The target was the adaptor protein ClpS core domain-containing protein.

Target sequence: MTSKEIKRKQSGNPGNDSAKDNFLILHNDNVHSFDYVTHALIEICEHTFEQASQCTLITHYKGKCDIKKGGLKALKPLKDALTERNLNATIN

Starting nanobody, numbered sequentially along the chain: QLQLVESGGGLVQAGGSMRLSCAASGSKDVDLAGWHRQAPGKQRELVAAIFYGATVYDDSVKGRFTISRDNTKNTVYLQMNSLKVEDTAVYYCARSDTLSSTWNYWGQGTQVTVSS

Predicted starting complex, target first:
Amino acid sequence: MTSKEIKRKQSGNPGNDSAKDNFLILHNDNVHSFDYVTHALIEICEHTFEQASQCTLITHYKGKCDIKKGGLKALKPLKDALTERNLNATIN
Amino acid sequence: QLQLVESGGGLVQAGGSMRLSCAASGSKDVDLAGWHRQAPGKQRELVAAIFYGATVYDDSVKGRFTISRDNTKNTVYLQMNSLKVEDTAVYYCARSDTLSSTWNYWGQGTQVTVSS
Repeated sequence: MTSKEIKRKQSGNPGNDSAKDNFLILHNDNVHSFDYVTHALIEICEHTFEQASQCTLITHYKGKCDIKKGGLKALKPLKDALTERNLNATIN
Repeated sequence: QLQLVESGGGLVQAGGSMRLSCAASGSKDVDLAGWHRQAPGKQRELVAAIFYGATVYDDSVKGRFTISRDNTKNTVYLQMNSLKVEDTAVYYCARSDTLSSTWNYWGQGTQVTVSS
């Protein structure tokens, strides 16, 4: 059975994204400085400095890091904003 | 210009402990520091890194090694506990400049030999 959000009519309620757990994932690109990545996470994902610096380090050394959990509607604007900064972000 | 000098290496028995130090002189502090190691005939590998207060470790040393930094002395340390023969390597400290994720500055290396 393919995953179909149609059968789960939790429709259009942006405040209830926790009913569907997704992860925003940042992938290493070997291009951007640690300061660039850390600053982007603070601005776009509202990370604290400690959280952003940890995710930056994990992304570089482990290849990727789950940077935020939530529903697709909440995560997509963040993914798009990261992508506009030329960072490699995906949602699972 | 940044110069890095490692110290603290030597011979130690398995199960023992050793602390490596990496003093930096010259230019201003850089935010990313790390320790790498290279065993004979192997590629250099990252052991641990520190970025501001964040740390990451290779899985083979996690729980046994601790990276730390004293910014007042511009010195980075690697505390190595419960040493194993496979930890035998030349250990290099490294720093990156603030505008790059690449390791731009390297020390000369210090030999750590763990005997059984």

All structures and changes in binding described here were computed, not measured.

The first design, D31E+T98I, was predicted to be harmful. In the starting binder, Asp31 of CDR1 lay near the like charge of target Asp35, and Thr98 of CDR3 grazed target Ser33. Glutamate would have preserved any repulsion, but the variant could not be placed reliably, so the cause remained unclear.

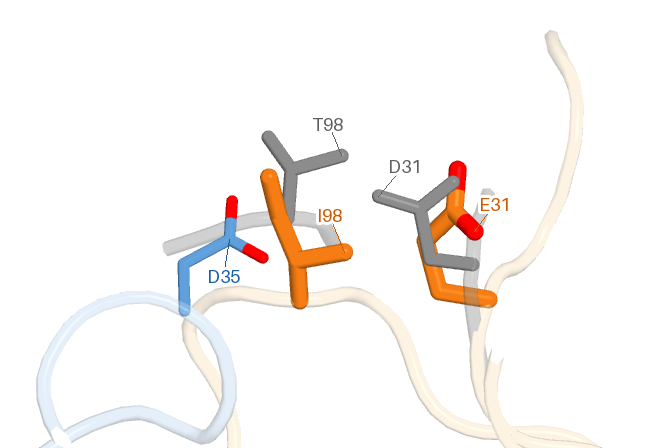
D31E+T98I beside target Asp35, with old side chains in gray, new ones in orange and target residues in blue. Only one of the repeated predictions is pictured each time, with dashes for its possible hydrogen bonds; the discussion ignores those that don't recur across predictions.

A54Y+V56Q+T98N was predicted to be very harmful. In CDR2, Ala54 had rested against target Ser53 and Gln54, and Val56 against target Leu57 and Tyr61. No convincing complex formed, perhaps because tyrosine crowded a close approach while glutamine put a polar group on a hydrophobic patch.

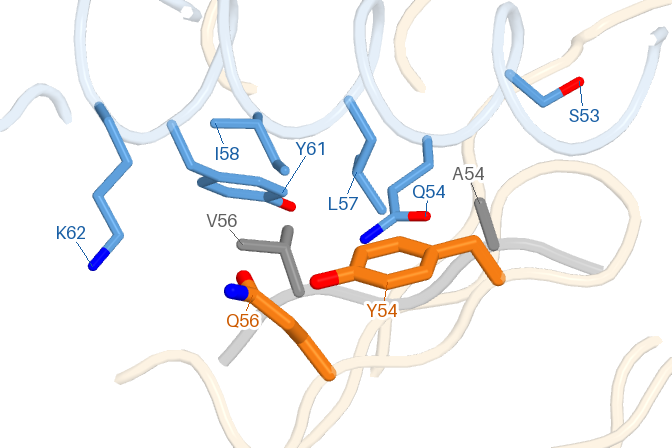
A54Y+V56Q with target Ser53, Gln54, Leu57 and Tyr61.

For F51G+A54G, the prediction was also strongly harmful. Phe51 of CDR2 had nestled among target Phe34, Ser53, Thr56 and Leu57. The glycines removed its ring and the neighboring methyl group and probably loosened the loop, which may be why no dependable binding mode remained.

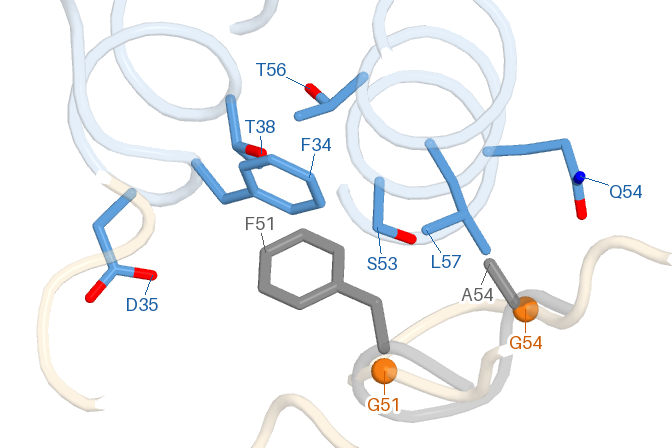
F51G+A54G laid onto the parent pose, near target Phe34, Ser53, Thr56 and Leu57.

L32W+A49K+Y52N was likewise predicted to be very harmful. Binder Leu32 had contacted target Phe34 and Leu57, Ala49 had brushed that same leucine, and Tyr52 had leaned on target Phe49. The variant's position was uncertain. Added bulk, a buried charge or the lost ring could each have disturbed these nonpolar contacts.

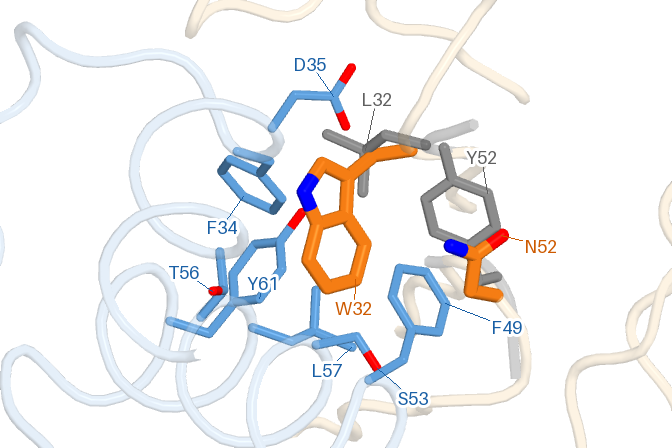
L32W+Y52N overlaid on the parent pose, with target Phe34, Phe49 and Leu57.

A49G+F51Y was predicted to be harmless, with no clear gain, and was not retained. Binder Tyr51 kept the phenylalanine's packing and added hydrogen bonds to target Asp35, Thr38 and the Phe34 backbone. Gly49 exchanged a light touch on target Leu57 for a backbone hydrogen bond to target Tyr61. The new bonds may only have repaid the cost of stripping water from polar groups.

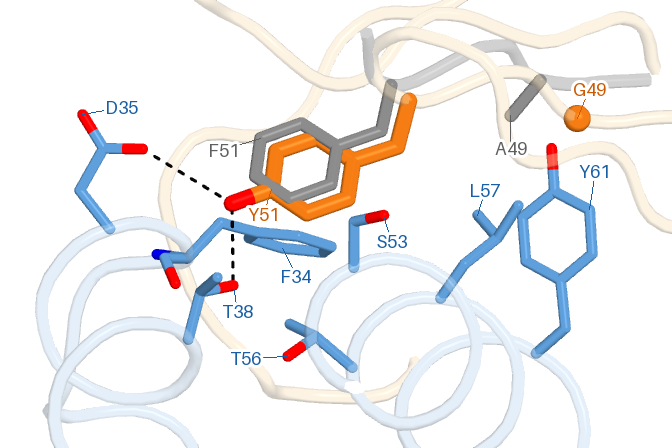
A49G+F51Y among target Phe34, Asp35, Thr38 and Tyr61.

A large harmful effect was predicted for Y52W+A54L+S100H. Binder Tyr52 had met target Phe49 and Ala54 had fitted against target Ser53 and Gln54, whereas Ser100 of CDR3 had no stable partner. The variant found no credible fit, plausibly because the larger CDR2 side chains lacked room.

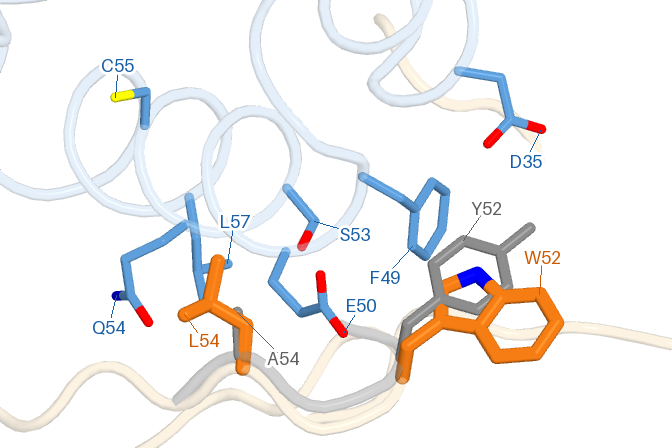
Y52W+A54L superimposed on the parent pose, beside target Phe49, Ser53 and Gln54.

A54S+T55P+L99Y was predicted to be harmful. Binder Ala54 had packed beside target Gln54, to which the backbone of Thr55 was hydrogen-bonded, while Leu99 made no lasting contact. Proline restricts the backbone and lacks an amide hydrogen, so it may have broken that bond, although the complex was too uncertain to tell.

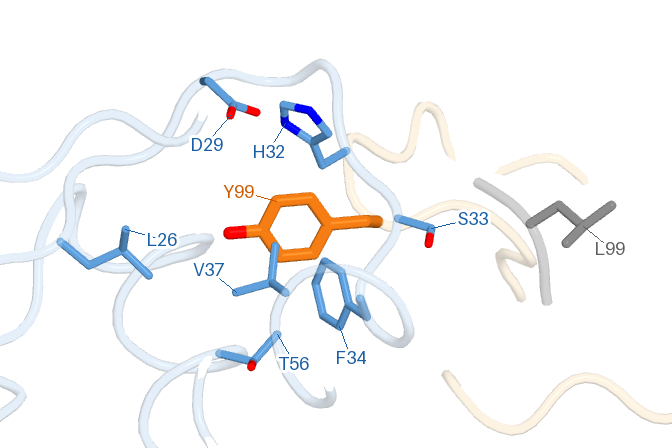
L99Y laid onto the parent pose, near target His32, Ser33 and Phe34.

V56L+L99S was predicted to be helpful and became the parent sequence. Binder Leu56 kept valine's contacts with target Leu57 and Tyr61 and also reached Lys62. Ser99 lightly met target Ser33 and Asp35, and neighboring Thr98 gained hydrogen bonds to target Asp35 and the Phe34 backbone. The repulsion at binder Asp31 also disappeared. Both longer hydrophobic reach and a better-seated CDR3 may have contributed.

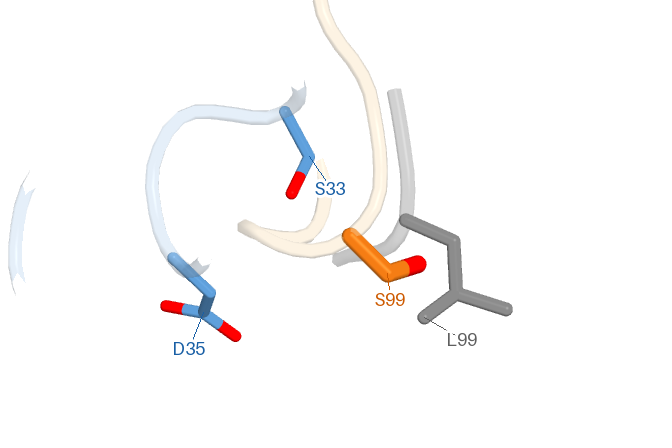
L99S beside target Ser33 and Asp35.

Against this new parent, L56W+S101F was predicted to be severely harmful. Binder Leu56 had fitted against target Leu57, Tyr61 and Lys62, while Ser101 had skimmed target Asn30 through Phe34 and His60. Large rings probably overfilled one or both sites, and no trustworthy complex emerged.

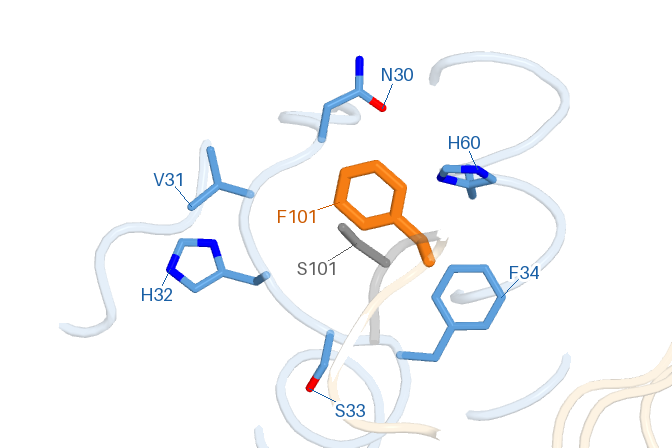
S101F with target Asn30 through Phe34 and His60.

The CDR3 mutations T98P+S101N+W103P were predicted to be helpful and were carried forward. Where serine had made only glancing contact, Asn101 packed against target Asn30 and Val31 and hydrogen-bonded to the Asn30 backbone, a natural role for a side-chain amide. Pro98 lost threonine's hydrogen bonds, and Pro103 gave up tryptophan's packing and hydrogen bond with target Tyr61, against which binder Ala49 now settled. The prolines may have offset these losses by stiffening the loop.

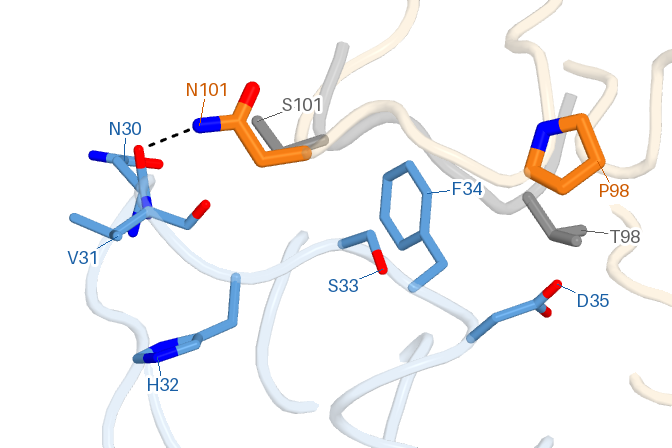
T98P+S101N along target Asn30 through Asp35.

Y52M+S96V was predicted to be very harmful. In the parent sequence, Tyr52 now hydrogen-bonded to target Asp35 as well as touching Phe49, and methionine preserved only the packing. Binder position 96 grazed target Phe34 with either side chain, making the lost hydrogen bond the likelier cause.

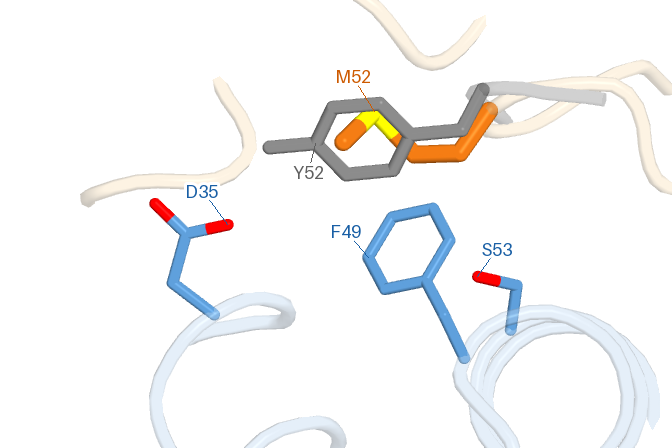
Y52M with target Asp35, Phe49 and Ser53.

The prediction for T55S+Y57R was harmful. Binder Ser55 retained the backbone hydrogen bond to target Gln54, while Arg57 lost tyrosine's faint contact with target Lys62. A positive charge near that lysine might be unfavorable, but the contacts explained little.

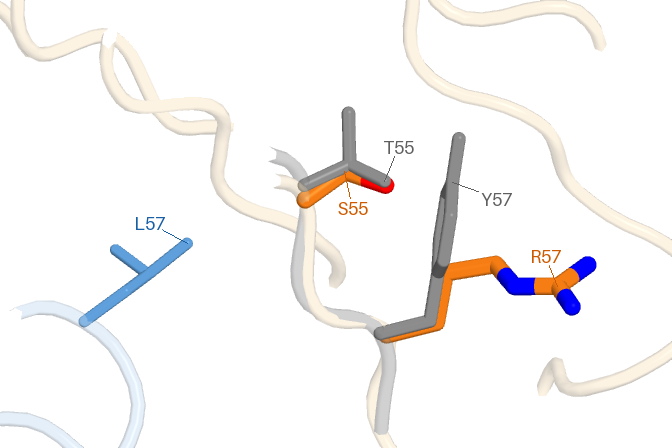
T55S+Y57R near target Leu57.

A49R+Y57D+N101Y was predicted to be highly harmful. Binder Ala49 had sat against target Tyr61, Tyr57 had brushed target Lys62, and Asn101 had engaged target Asn30 and Val31. No reliable arrangement was found. Arginine and tyrosine may have been too large for sites that suited alanine and asparagine.

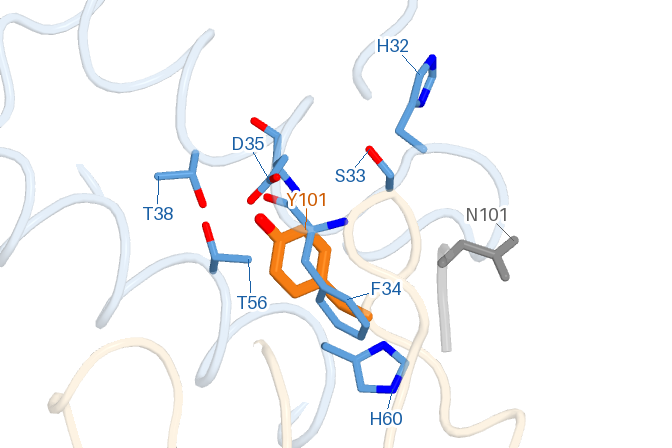
N101Y overlaid on the parent pose, near target His32, Phe34 and His60.

L56V+P98A, which restored the original valine, was predicted to be harmful. Binder Leu56 by now also reached target Ile58, a contact the shorter valine lost. Ala98 gained backbone hydrogen bonds to target Phe34 and Asp35, which apparently did not make up for reduced packing, a more flexible loop, or both.

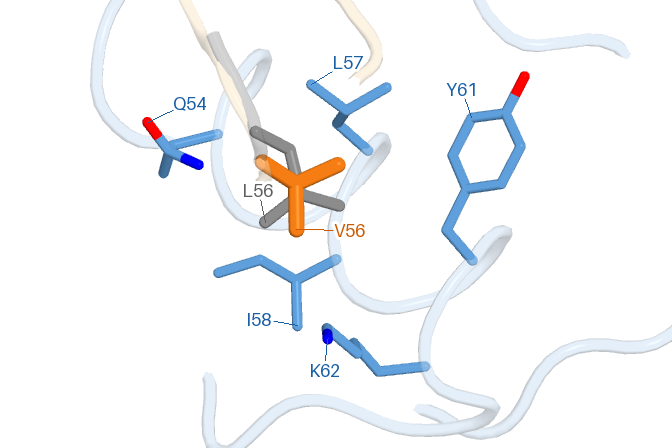
L56V against target Leu57, Ile58, Tyr61 and Lys62.

V30L+N104D was predicted to be helpful, and both mutations entered the parent sequence. Neither position, in CDR1 and CDR3 respectively, touched the target consistently before or after. Binder Asn101, however, gained hydrogen bonds to the backbone of target Val31 and His32 and packed against Phe34. The benefit was presumably indirect, through loop shape or charge.

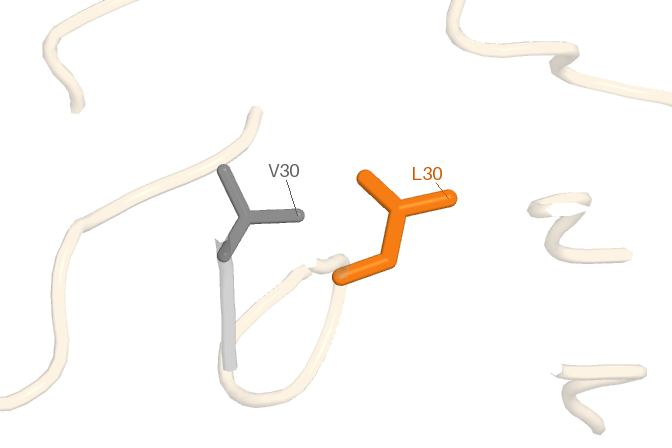
V30L with the old binder laid onto the new pose and no target residue near enough to draw.

A strongly harmful result was predicted for A49V+Y52M+S100D. Binder Val49 added contact with target Leu57, but Met52 again lacked the hydrogen bond to target Asp35, and Asp100 lost serine's backbone bond to target Phe34. Binder Asn101 traded its bonds to target Asn30 and Val31 for one to Phe34. Extra packing seemingly could not compensate for the disturbed polar network.

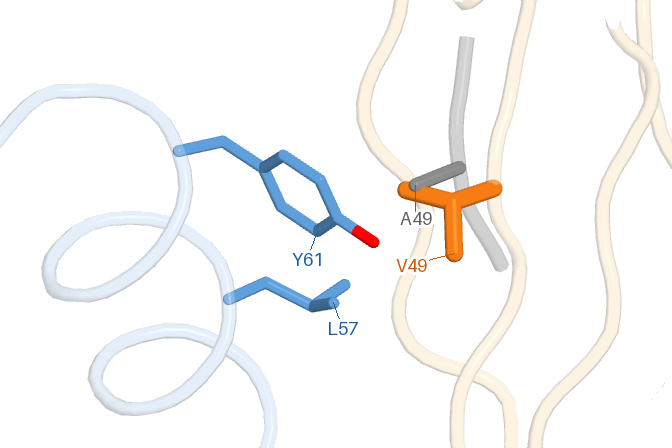
A49V beside target Leu57 and Tyr61.

L32D+L56Q+S100A was predicted to be very harmful. Binder Leu32 had packed against target Phe34, Ser100 had bonded to that residue's backbone, and Leu56 had covered target Leu57, Ile58, Tyr61 and Lys62. The variant had no well-defined placement, consistent with the cost of bringing charged and polar groups onto hydrophobic surfaces.

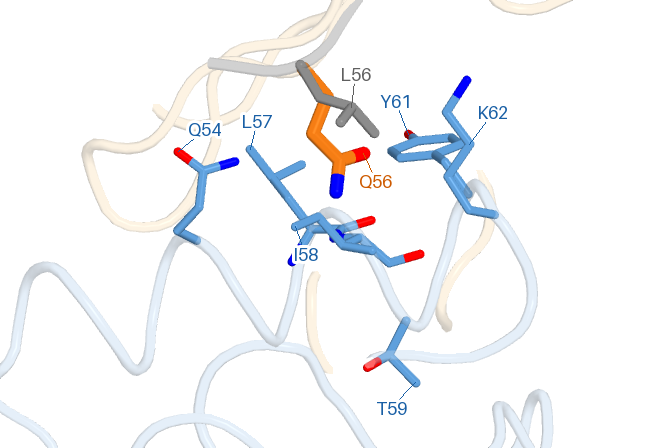
L56Q laid onto the parent pose, with target Leu57, Ile58, Tyr61 and Lys62.

The best design overall carried V30L+V56L+T98P+L99S+S101N+W103P+N104D and was predicted to bind far better than the starting nanobody. Its confidently modelled interface also included backbone hydrogen bonds from binder Pro98 to target Phe34 and Asp35. Target Lys62 formed a salt bridge with binder Asp59 and a hydrogen bond with the backbone of binder Tyr57.

Final sequence: QLQLVESGGGLVQAGGSMRLSCAASGSKDLDLAGWHRQAPGKQRELVAAIFYGATLYDDSVKGRFTISRDNTKNTVYLQMNSLKVEDTAVYYCARSDPSSNTPDYWGQGTQVTVSS

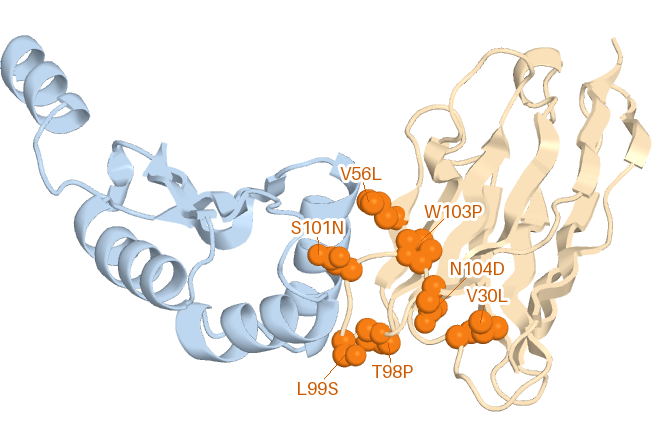
The final complex, with the target in pale blue, the binder in pale orange and side chains that differ from the start as orange spheres.

The predictions favored a binder that covered the target's helices with closely fitted nonpolar side chains. That meant leucine at binder position 32 against target Phe34, an aromatic ring at 51, small residues at 49 and 54, and leucine at 56 against target Leu57, Ile58 and Tyr61. Tyrosine suited position 52, where it could both pack on target Phe49 and hydrogen-bond to Asp35. In CDR3, the preference was for compact residues, with positions 98 and 100 bonding through their backbones and Asn101 engaging the backbone of the target's Asn30 to His32 loop.

Because mutations came in groups, these individual preferences remained inferences. The changes to avoid appeared to be bulky side chains at binder positions 49, 54 and 101, polar or oversized replacements for Leu32 and Leu56, removal of the ring at 51, and loss of the Tyr52 hydroxyl.